# Edits to a nanobody against a Bacillus group-specific protein

The target is a group-specific protein from Bacillus.

Target sequence: MNTTQNMQKERIKEELIRFCKEGVYTDGFNAEFQEELIKNADKIADILISDECQVDMDNLKDEIEDAIRVYVLLR

Starting nanobody binder, numbered sequentially rather than by an antibody scheme: QLQLVESGGGLVQAGGSLRLSCTASGSMGPAGWFRQGPGKEREFVAVIQSNGVSTYYVDSVKGRFTISRDNAKNTLYLQMNSLKSEDTAVYYCAANDEDPRDLYVYWGKGTRVTVSS

Co-folded model of the target and the binder:
């Protein structure tokens, strides 16, 4: 993973954790699940980084939500 | 209450091909195929997003398996080519409901695939 991808991954993890703590996904996400997402932020960020399509860093709320749904299928 | 029914499993020679189908009782969100081989834990095979474009595969099937979907028919497919004996497993369809607020994963009962040497 190159330096740009590593920086993107860290930004994605930070935003995921922030979104969970700020209640951005409050519909359908209880506190226990939000703690699970924070704990697995590295894995969720890897889902986005591993996609061959370019990650839209200006729309991380939706990109992360899509990755969360993939993570739910994979866990 | 999404219900999923897999089909297309069977006995096939190594190097052969099979196409699995999964028909859902309603529209699906992200969906995928999982498999459980004899004496093994269930493992991820392939996942496809709601839009049918973004796909994810376990490394062992890349280049050999293709996941696709037909949203008009509420159907998920797995095209399996160049089959190997290690692909022998019960294959399960799994999906979210199309409502992004519903995080429950719905599972089919599985279809058996046996790859003989």
């Amino acid at each position: 993973m190159n330096t740009t991808q590593n920086m993107q991954k860290e930004r994605i993890k930070e935003e995921l954790i922030r979104f969970c703590k700020e209640g951005v996904y409050t519909d359908g996400f209880n506190a226990e699940f939000q703690e699970e997402l924070i704990k697995n932020a590295d894995k969720i960020a890897d889902i986005l980084i591993s996609d061959e399509c370019q990650v839209d860093m200006d729309n991380l709320k939706d990109e992360i939500e899509d990755a969360i749904r993939v993570y739910v299928l994979l866990r | 209450q999404l219900q999923l029914v897999e089909s297309g499993g069977g006995l096939v020679q190594a190097g052969g091909s099979l196409r699995l189908s999964c028909t859902a009782s309603g529209s699906m969100g992200p969906a995928g195929w999982f498999r459980q081989g004899p004496g093994k834990e269930r493992e991820f095979v392939a996942v496809i997003q709601s839009n049918g474009v973004s796909t994810y595969y376990v490394d062992s099937v890349k280049g050999r398996f293709t996941i696709s979907r037909d949203n008009a028919k509420n159907t998920l497919y797995l095209q399996m080519n160049s089959l190997k004996s290690e692909d022998t497993a019960v294959y399960y369809c799994a999906a979210n409901d199309e409502d992004p607020r519903d995080l429950y994963v719905y599972w089919g009962k599985g279809t058996r695939v046996t790859v003989s040497s």

All structures and outcomes described here are computed predictions, and none comes from an experiment.

Design 1. The binder edit P100→D leaves the score about level, so the starting sequence remains the working design. Proline grazes target E65 and R69, whereas aspartate holds no stable contact. Binder D97 and R101 lose polar links to target R69 and D27, respectively, at no evident cost.

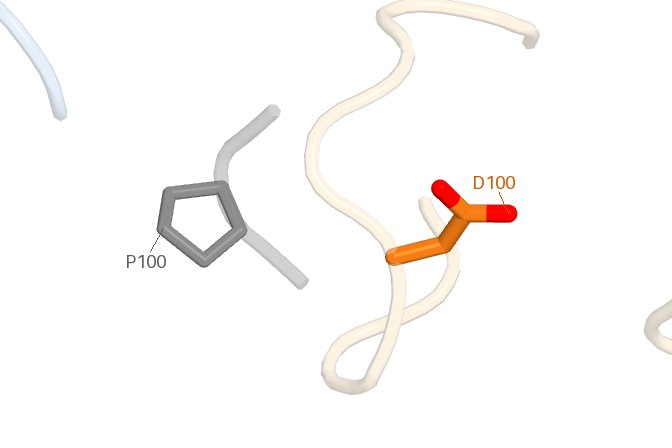
P100→D, with the old binder overlaid on the new pose, the old side chain gray and the new one orange; target residues, blue elsewhere, are too distant to appear. Each close-up shows one of several predicted models, with close polar atoms joined by dashes; the discussion ignores those that don't recur across predictions.

Design 2. P30→M with V105→W is inferior by the score. Binder P30 rests against target R69 and binder V105 against target L73, but the variant cannot be placed reliably. The larger side chains may not fit, although neither edit is isolated.

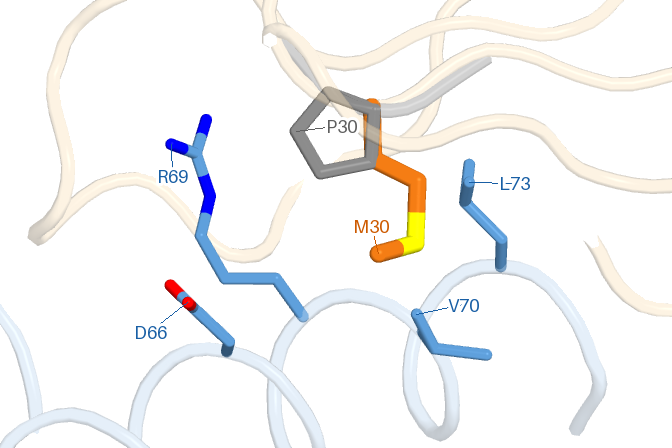
P30→M, overlaid on the earlier pose, with target D66, R69, V70 and L73.

Design 3. A94→F with D99→T is computed to be neutral and is not kept. Phenylalanine turns a marginal contact with target L73 into packing. Threonine gains a backbone hydrogen bond to target R69 while binder D97 loses one, so the changes may offset each other.

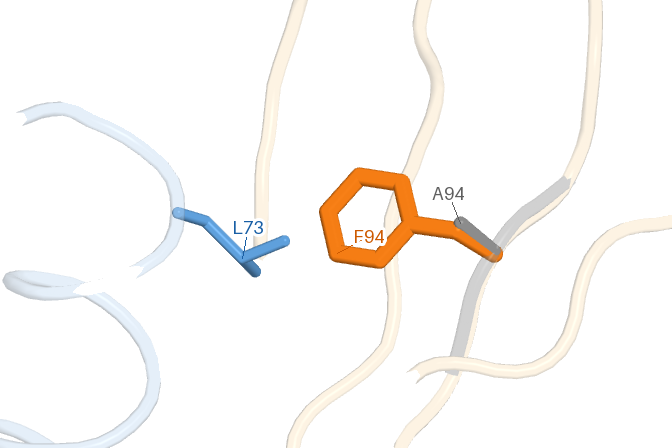
A94→F beside target L73, with the old binder overlaid on the new pose.

Design 4. A31→Y is expected to leave affinity much the same and is set aside. Despite its size, tyrosine only skims target L73, as alanine does.

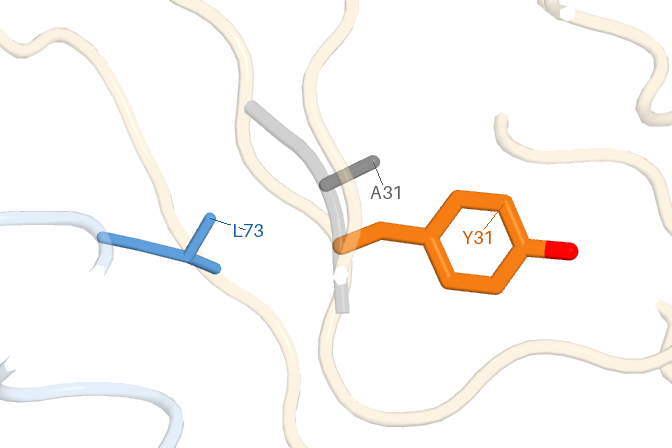
A31→Y with target L73.

Design 5. A95→L scores on a par with the working design, which stands. Both side chains are at the limit of contact with target L73, and the salt bridge from binder R101 to target D27 disappears without a clear penalty.

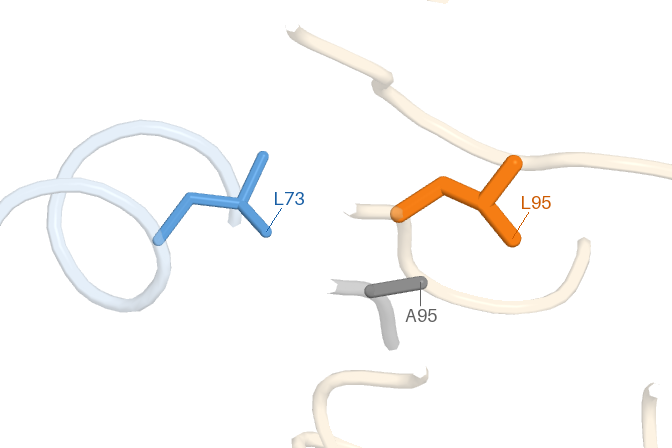
A95→L with target L73.

Design 6. P30→R with D102→T is computed to be unfavorable. Beforehand, binder P30 lies against target R69 and binder D102 just reaches it; afterward, the pose is too uncertain to interpret. Design 2 also replaces P30, suggesting that the compact, rigid proline helps shape its loop, though each case includes a second edit.

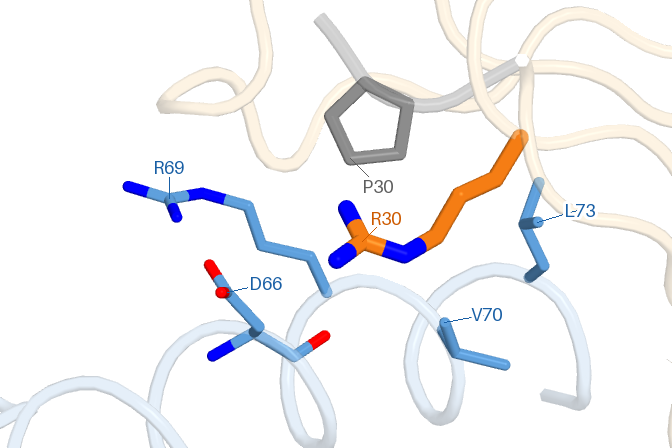
P30→R with target D66, R69, V70 and L73.

Design 7. N96→F is expected to enhance affinity greatly and gives the new working design. Asparagine only brushes target R69 and L73, while phenylalanine sits against both and against target V72. The ring probably covers a nonpolar stretch of helix that a small amide leaves exposed. Elsewhere, binder Q49 meets target D66, and binder V53 and S54 engage target Q54.

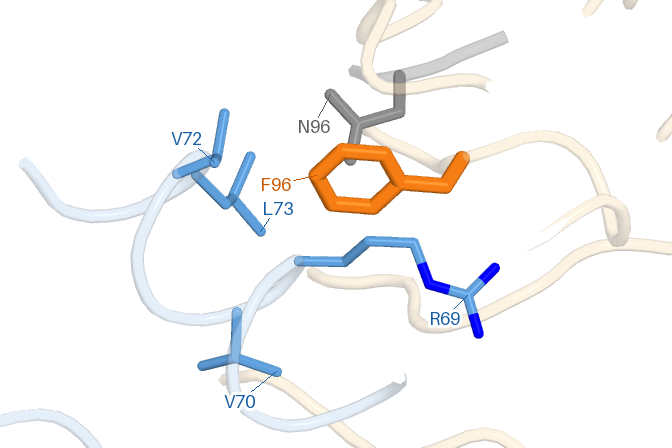
N96→F with target R69, V70, V72 and L73.

Design 8. S54→K with R101→Y is superior by the score, and both edits are carried forward. Serine contacts target C53 and hydrogen-bonds to the backbone of target Q54. The longer lysine bonds to the target backbone at I47 and I49 and lies along L48, S50 and C53, its amine plausibly suiting exposed carbonyls where a helix ends. At binder position 101, arginine scarcely reaches target F29, whereas tyrosine nestles among target Y25, G28, F29 and E65 and hydrogen-bonds to K61 and E65. Either edit, or both, could supply the gain.

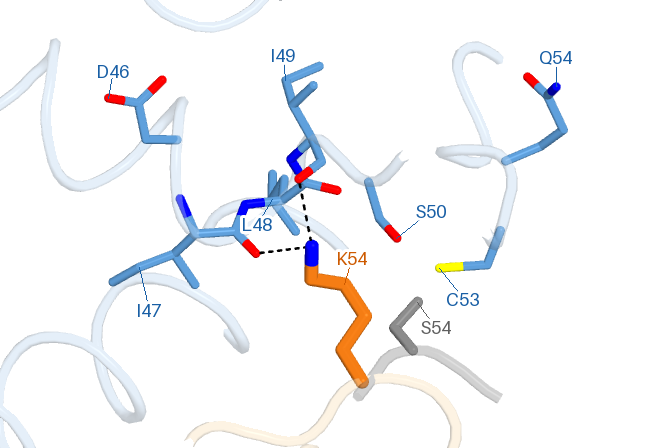
S54→K with target D46 through S50, C53 and Q54.

Design 9. F96→L is expected to reduce affinity. Leucine touches target R69, V72 and L73 just as phenylalanine does, so these partners alone do not explain the decline. The broader ring may cover them better or hold the binder differently: with leucine, binder V47 leaves target V70, and binder S50 loses a backbone hydrogen bond to target D66.

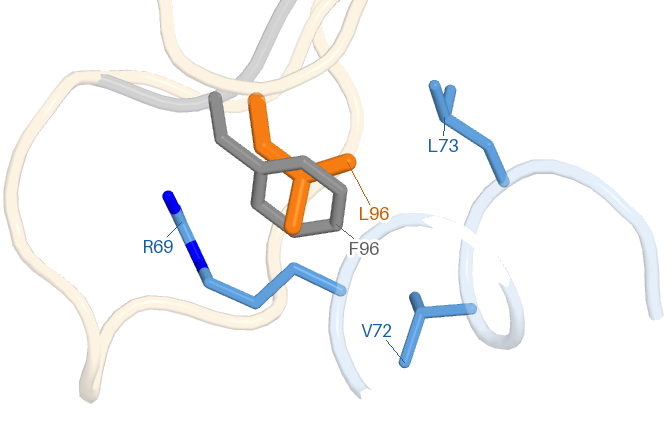
F96→L with target R69, V72 and L73.

Design 10. V53→Y with Y56→N makes little difference to the score and is not adopted. Binder position 53 stays against target C53. Asparagine gives up all that binder Y56 provides: a hydrogen bond to the target I47 backbone and packing with target I47, V70 and L74. New contacts, such as binder L103 with target V72, may compensate.

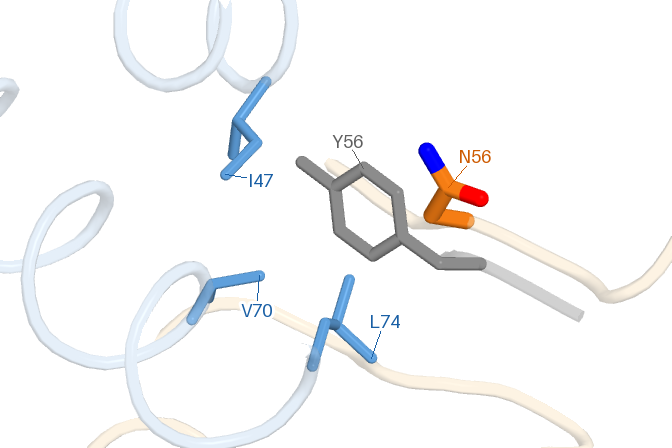
Y56→N with target I47, V70 and L74.

Design 11. Q49→R with V53→L is computed to be favorable and becomes the working design. Glutamine makes only glancing contacts, while arginine forms salt bridges with target E63 and D66, about a helical turn apart. Leucine loosens the contact with target C53, and binder K54 adds a hydrogen bond to the target D46 backbone. Charge pairing is the likelier source of the gain, but this design does not separate the edits.

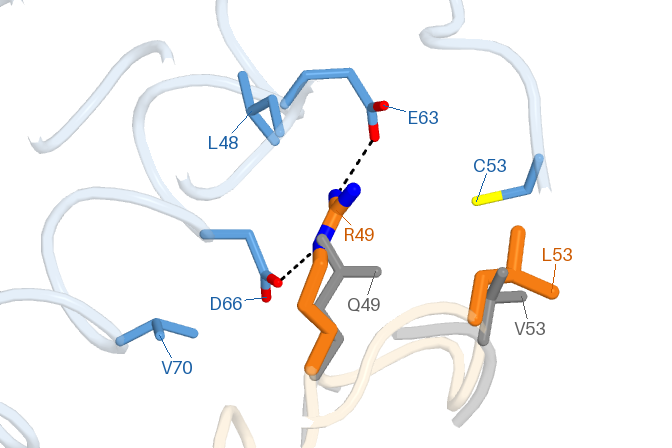
Q49→R and V53→L with target L48, C53, E63, D66 and V70.

Design 12. R49→K with K54→W is far inferior by the score. Lysine keeps the salt bridge to target E63 but merely rests against D66. Tryptophan reaches target C53 and V70 and hydrogen-bonds to target S50, yet of the bonds to the target backbone it keeps only that to I47. Binder Y56 also loses its hold on target I47. Both edits thin the polar network, and extra bulk apparently cannot replace it.

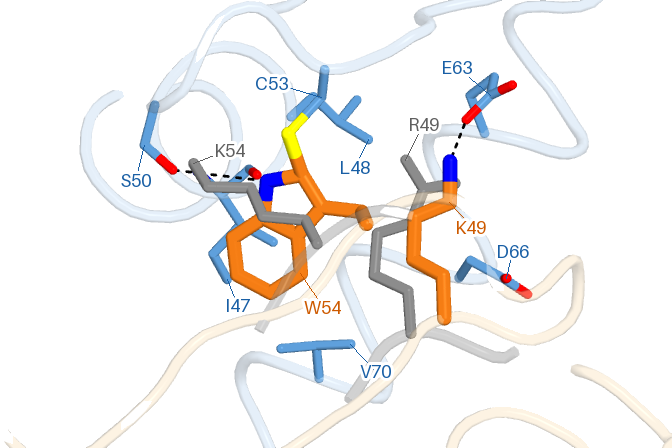
K54→W and R49→K with target I47, S50, C53, E63, D66 and V70.

Design 13. F96→Y with D99→T is expected to reduce affinity. Both new residues form backbone-mediated hydrogen bonds with target R69, but the ring leaves target V72, and binder P100 leaves target E65. Because D99→T is tolerated in design 3, the added hydroxyl on a largely nonpolar patch is the more plausible cause.

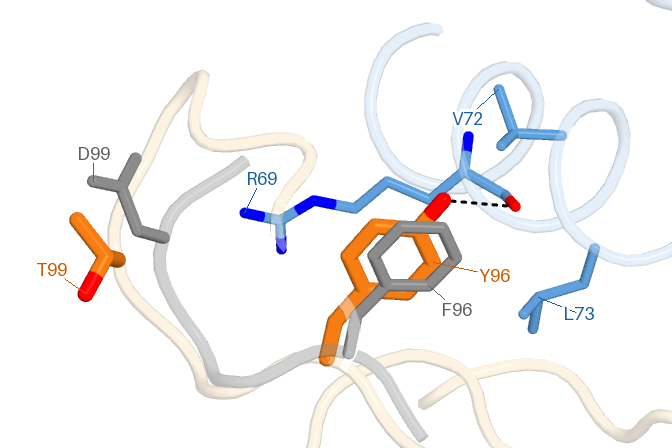
F96→Y and D99→T with target R69, V72 and L73.

Design 14. L53→I with Y56→T is computed to be unfavorable. Isoleucine sits more closely on target C53, but threonine retains none of tyrosine's contacts with target I47, V70 and L74. Removing Y56 carries no net cost in design 10, so its value seems to depend on the replacement or the surrounding sequence.

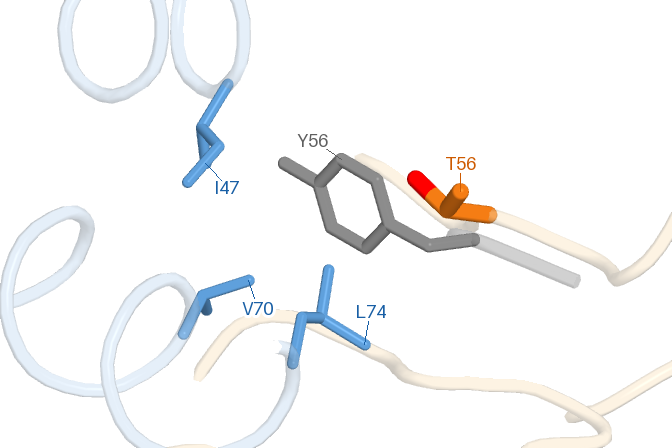
Y56→T with target I47, V70 and L74.

Design 15. R49→Y is expected to reduce affinity sharply. The salt bridges to target E63 and D66 give way to packing with target L48, D66 and V70 and a hydrogen bond to the I47 backbone. Binder K54 meanwhile loses its bonds to target D46 and I47. This single edit suggests that the acidic patch needs a positive partner more than it needs added surface.

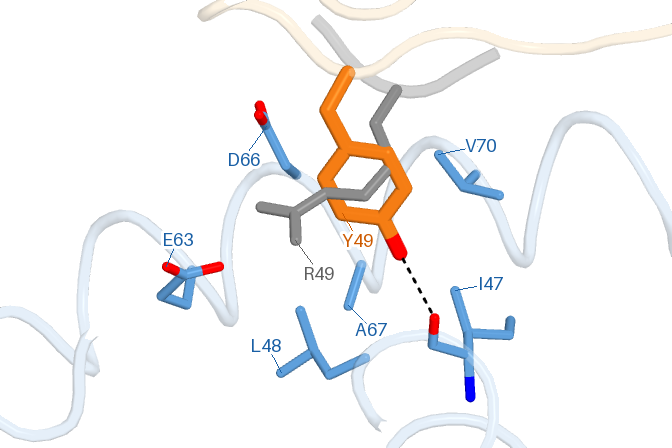
R49→Y with target I47, L48, E63, D66, A67 and V70.

Design 16. R49→F with F96→L is computed to be strongly unfavorable. Binder F49 spreads over target I47, L48, D66, A67 and V70 but cannot form arginine's salt bridges, and binder L96 falls short of target V72. Binder K54 pairs with target E63 and loses its bonds to target D46 and I47, again suggesting that a ring at position 49 disturbs this neighbor.

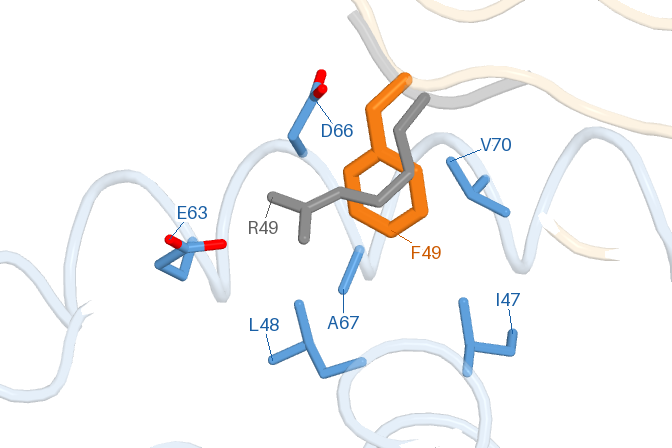
R49→F with target I47, L48, E63, D66, A67 and V70.

Design 17. By the score, V47→L with L103→M is inferior. Leucine adds target V70 to valine's partners L73 and L74, and methionine adds target I68 and R69 to F29 and F33. These gains do not explain the result. Crowding is possible, since binder K54 loses packing with target I47, as does binder Y56 with target L74.

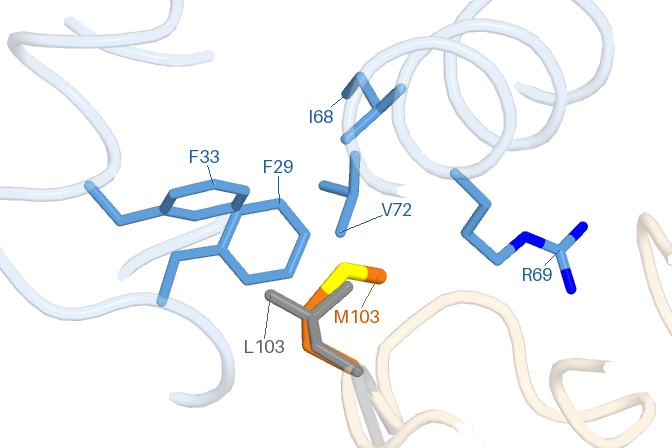
L103→M with target F29, F33, I68, R69 and V72.

Design 18. K54→S with F96→L is expected to reduce affinity. The short serine makes none of lysine's bonds to the target backbone at D46, I47 and I49, and leucine misses target V72. Since F96→L is unfavorable alone, serine's share of the loss is uncertain.

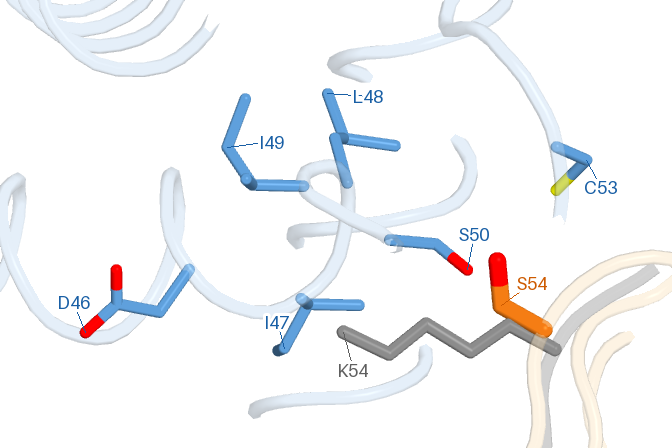
K54→S with target D46 through S50 and C53.

Design 19. K54→R with Y101→F is about equal by the score, and the working design stands. Arginine preserves the bonds to the target backbone at D46, I47 and I49. Phenylalanine stays against target Y25, G28 and F29 without tyrosine's hydrogen bonds to K61 and E65, suggesting that the ring matters more than its hydroxyl.

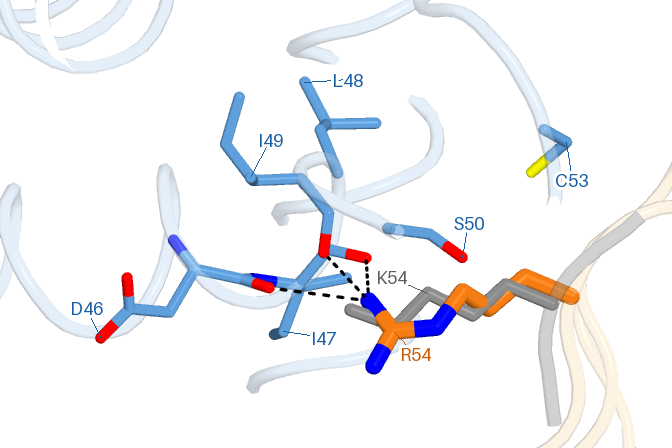
K54→R with target D46 through S50 and C53.

Design 11 is the best overall and is far superior to the start by the score. It carries Q49→R, V53→L, S54→K, N96→F and R101→Y, and its interface is predicted with confidence.

Final sequence: QLQLVESGGGLVQAGGSLRLSCTASGSMGPAGWFRQGPGKEREFVAVIRSNGLKTYYVDSVKGRFTISRDNAKNTLYLQMNSLKSEDTAVYYCAAFDEDPYDLYVYWGKGTRVTVSS

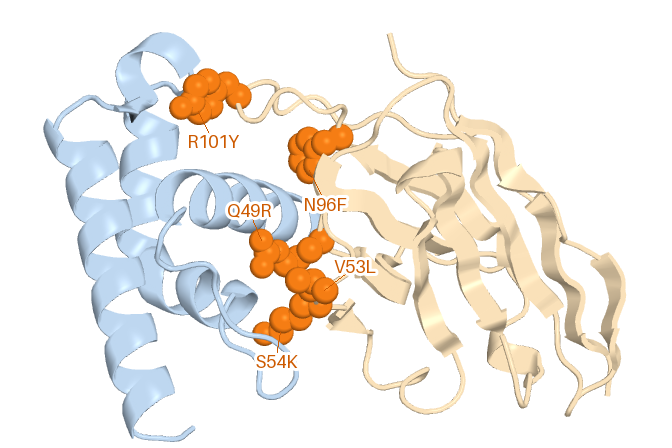
The final complex, with the target pale blue, the binder pale orange and side chains that differ from the start as orange spheres.

Against this target, the predictions favor long, positive side chains at two binder positions. Arginine at 49 bridges target E63 and D66, and lysine or arginine at 54 donates hydrogen bonds to the target backbone at D46, I47 and I49. They also favor phenylalanine at binder position 96, over target R69, V72 and L73, and an aromatic ring at binder position 101, against target Y25, G28 and F29. Binder P30, F34, F44, V47, Y56, L103 and V105 supply the surrounding packing, much of it on target V70, L73 and L74.

The predictions most clearly disfavor an aromatic residue at binder position 49 and leucine at 96. Paired edits argue more tentatively against replacing P30, enlarging V47 alongside L103→M, or using lysine at 49, tryptophan or serine at 54, threonine at 56 or tyrosine at 96. Extra contacts alone do not improve predicted affinity, especially when they displace salt bridges or hydrogen bonds to the target backbone.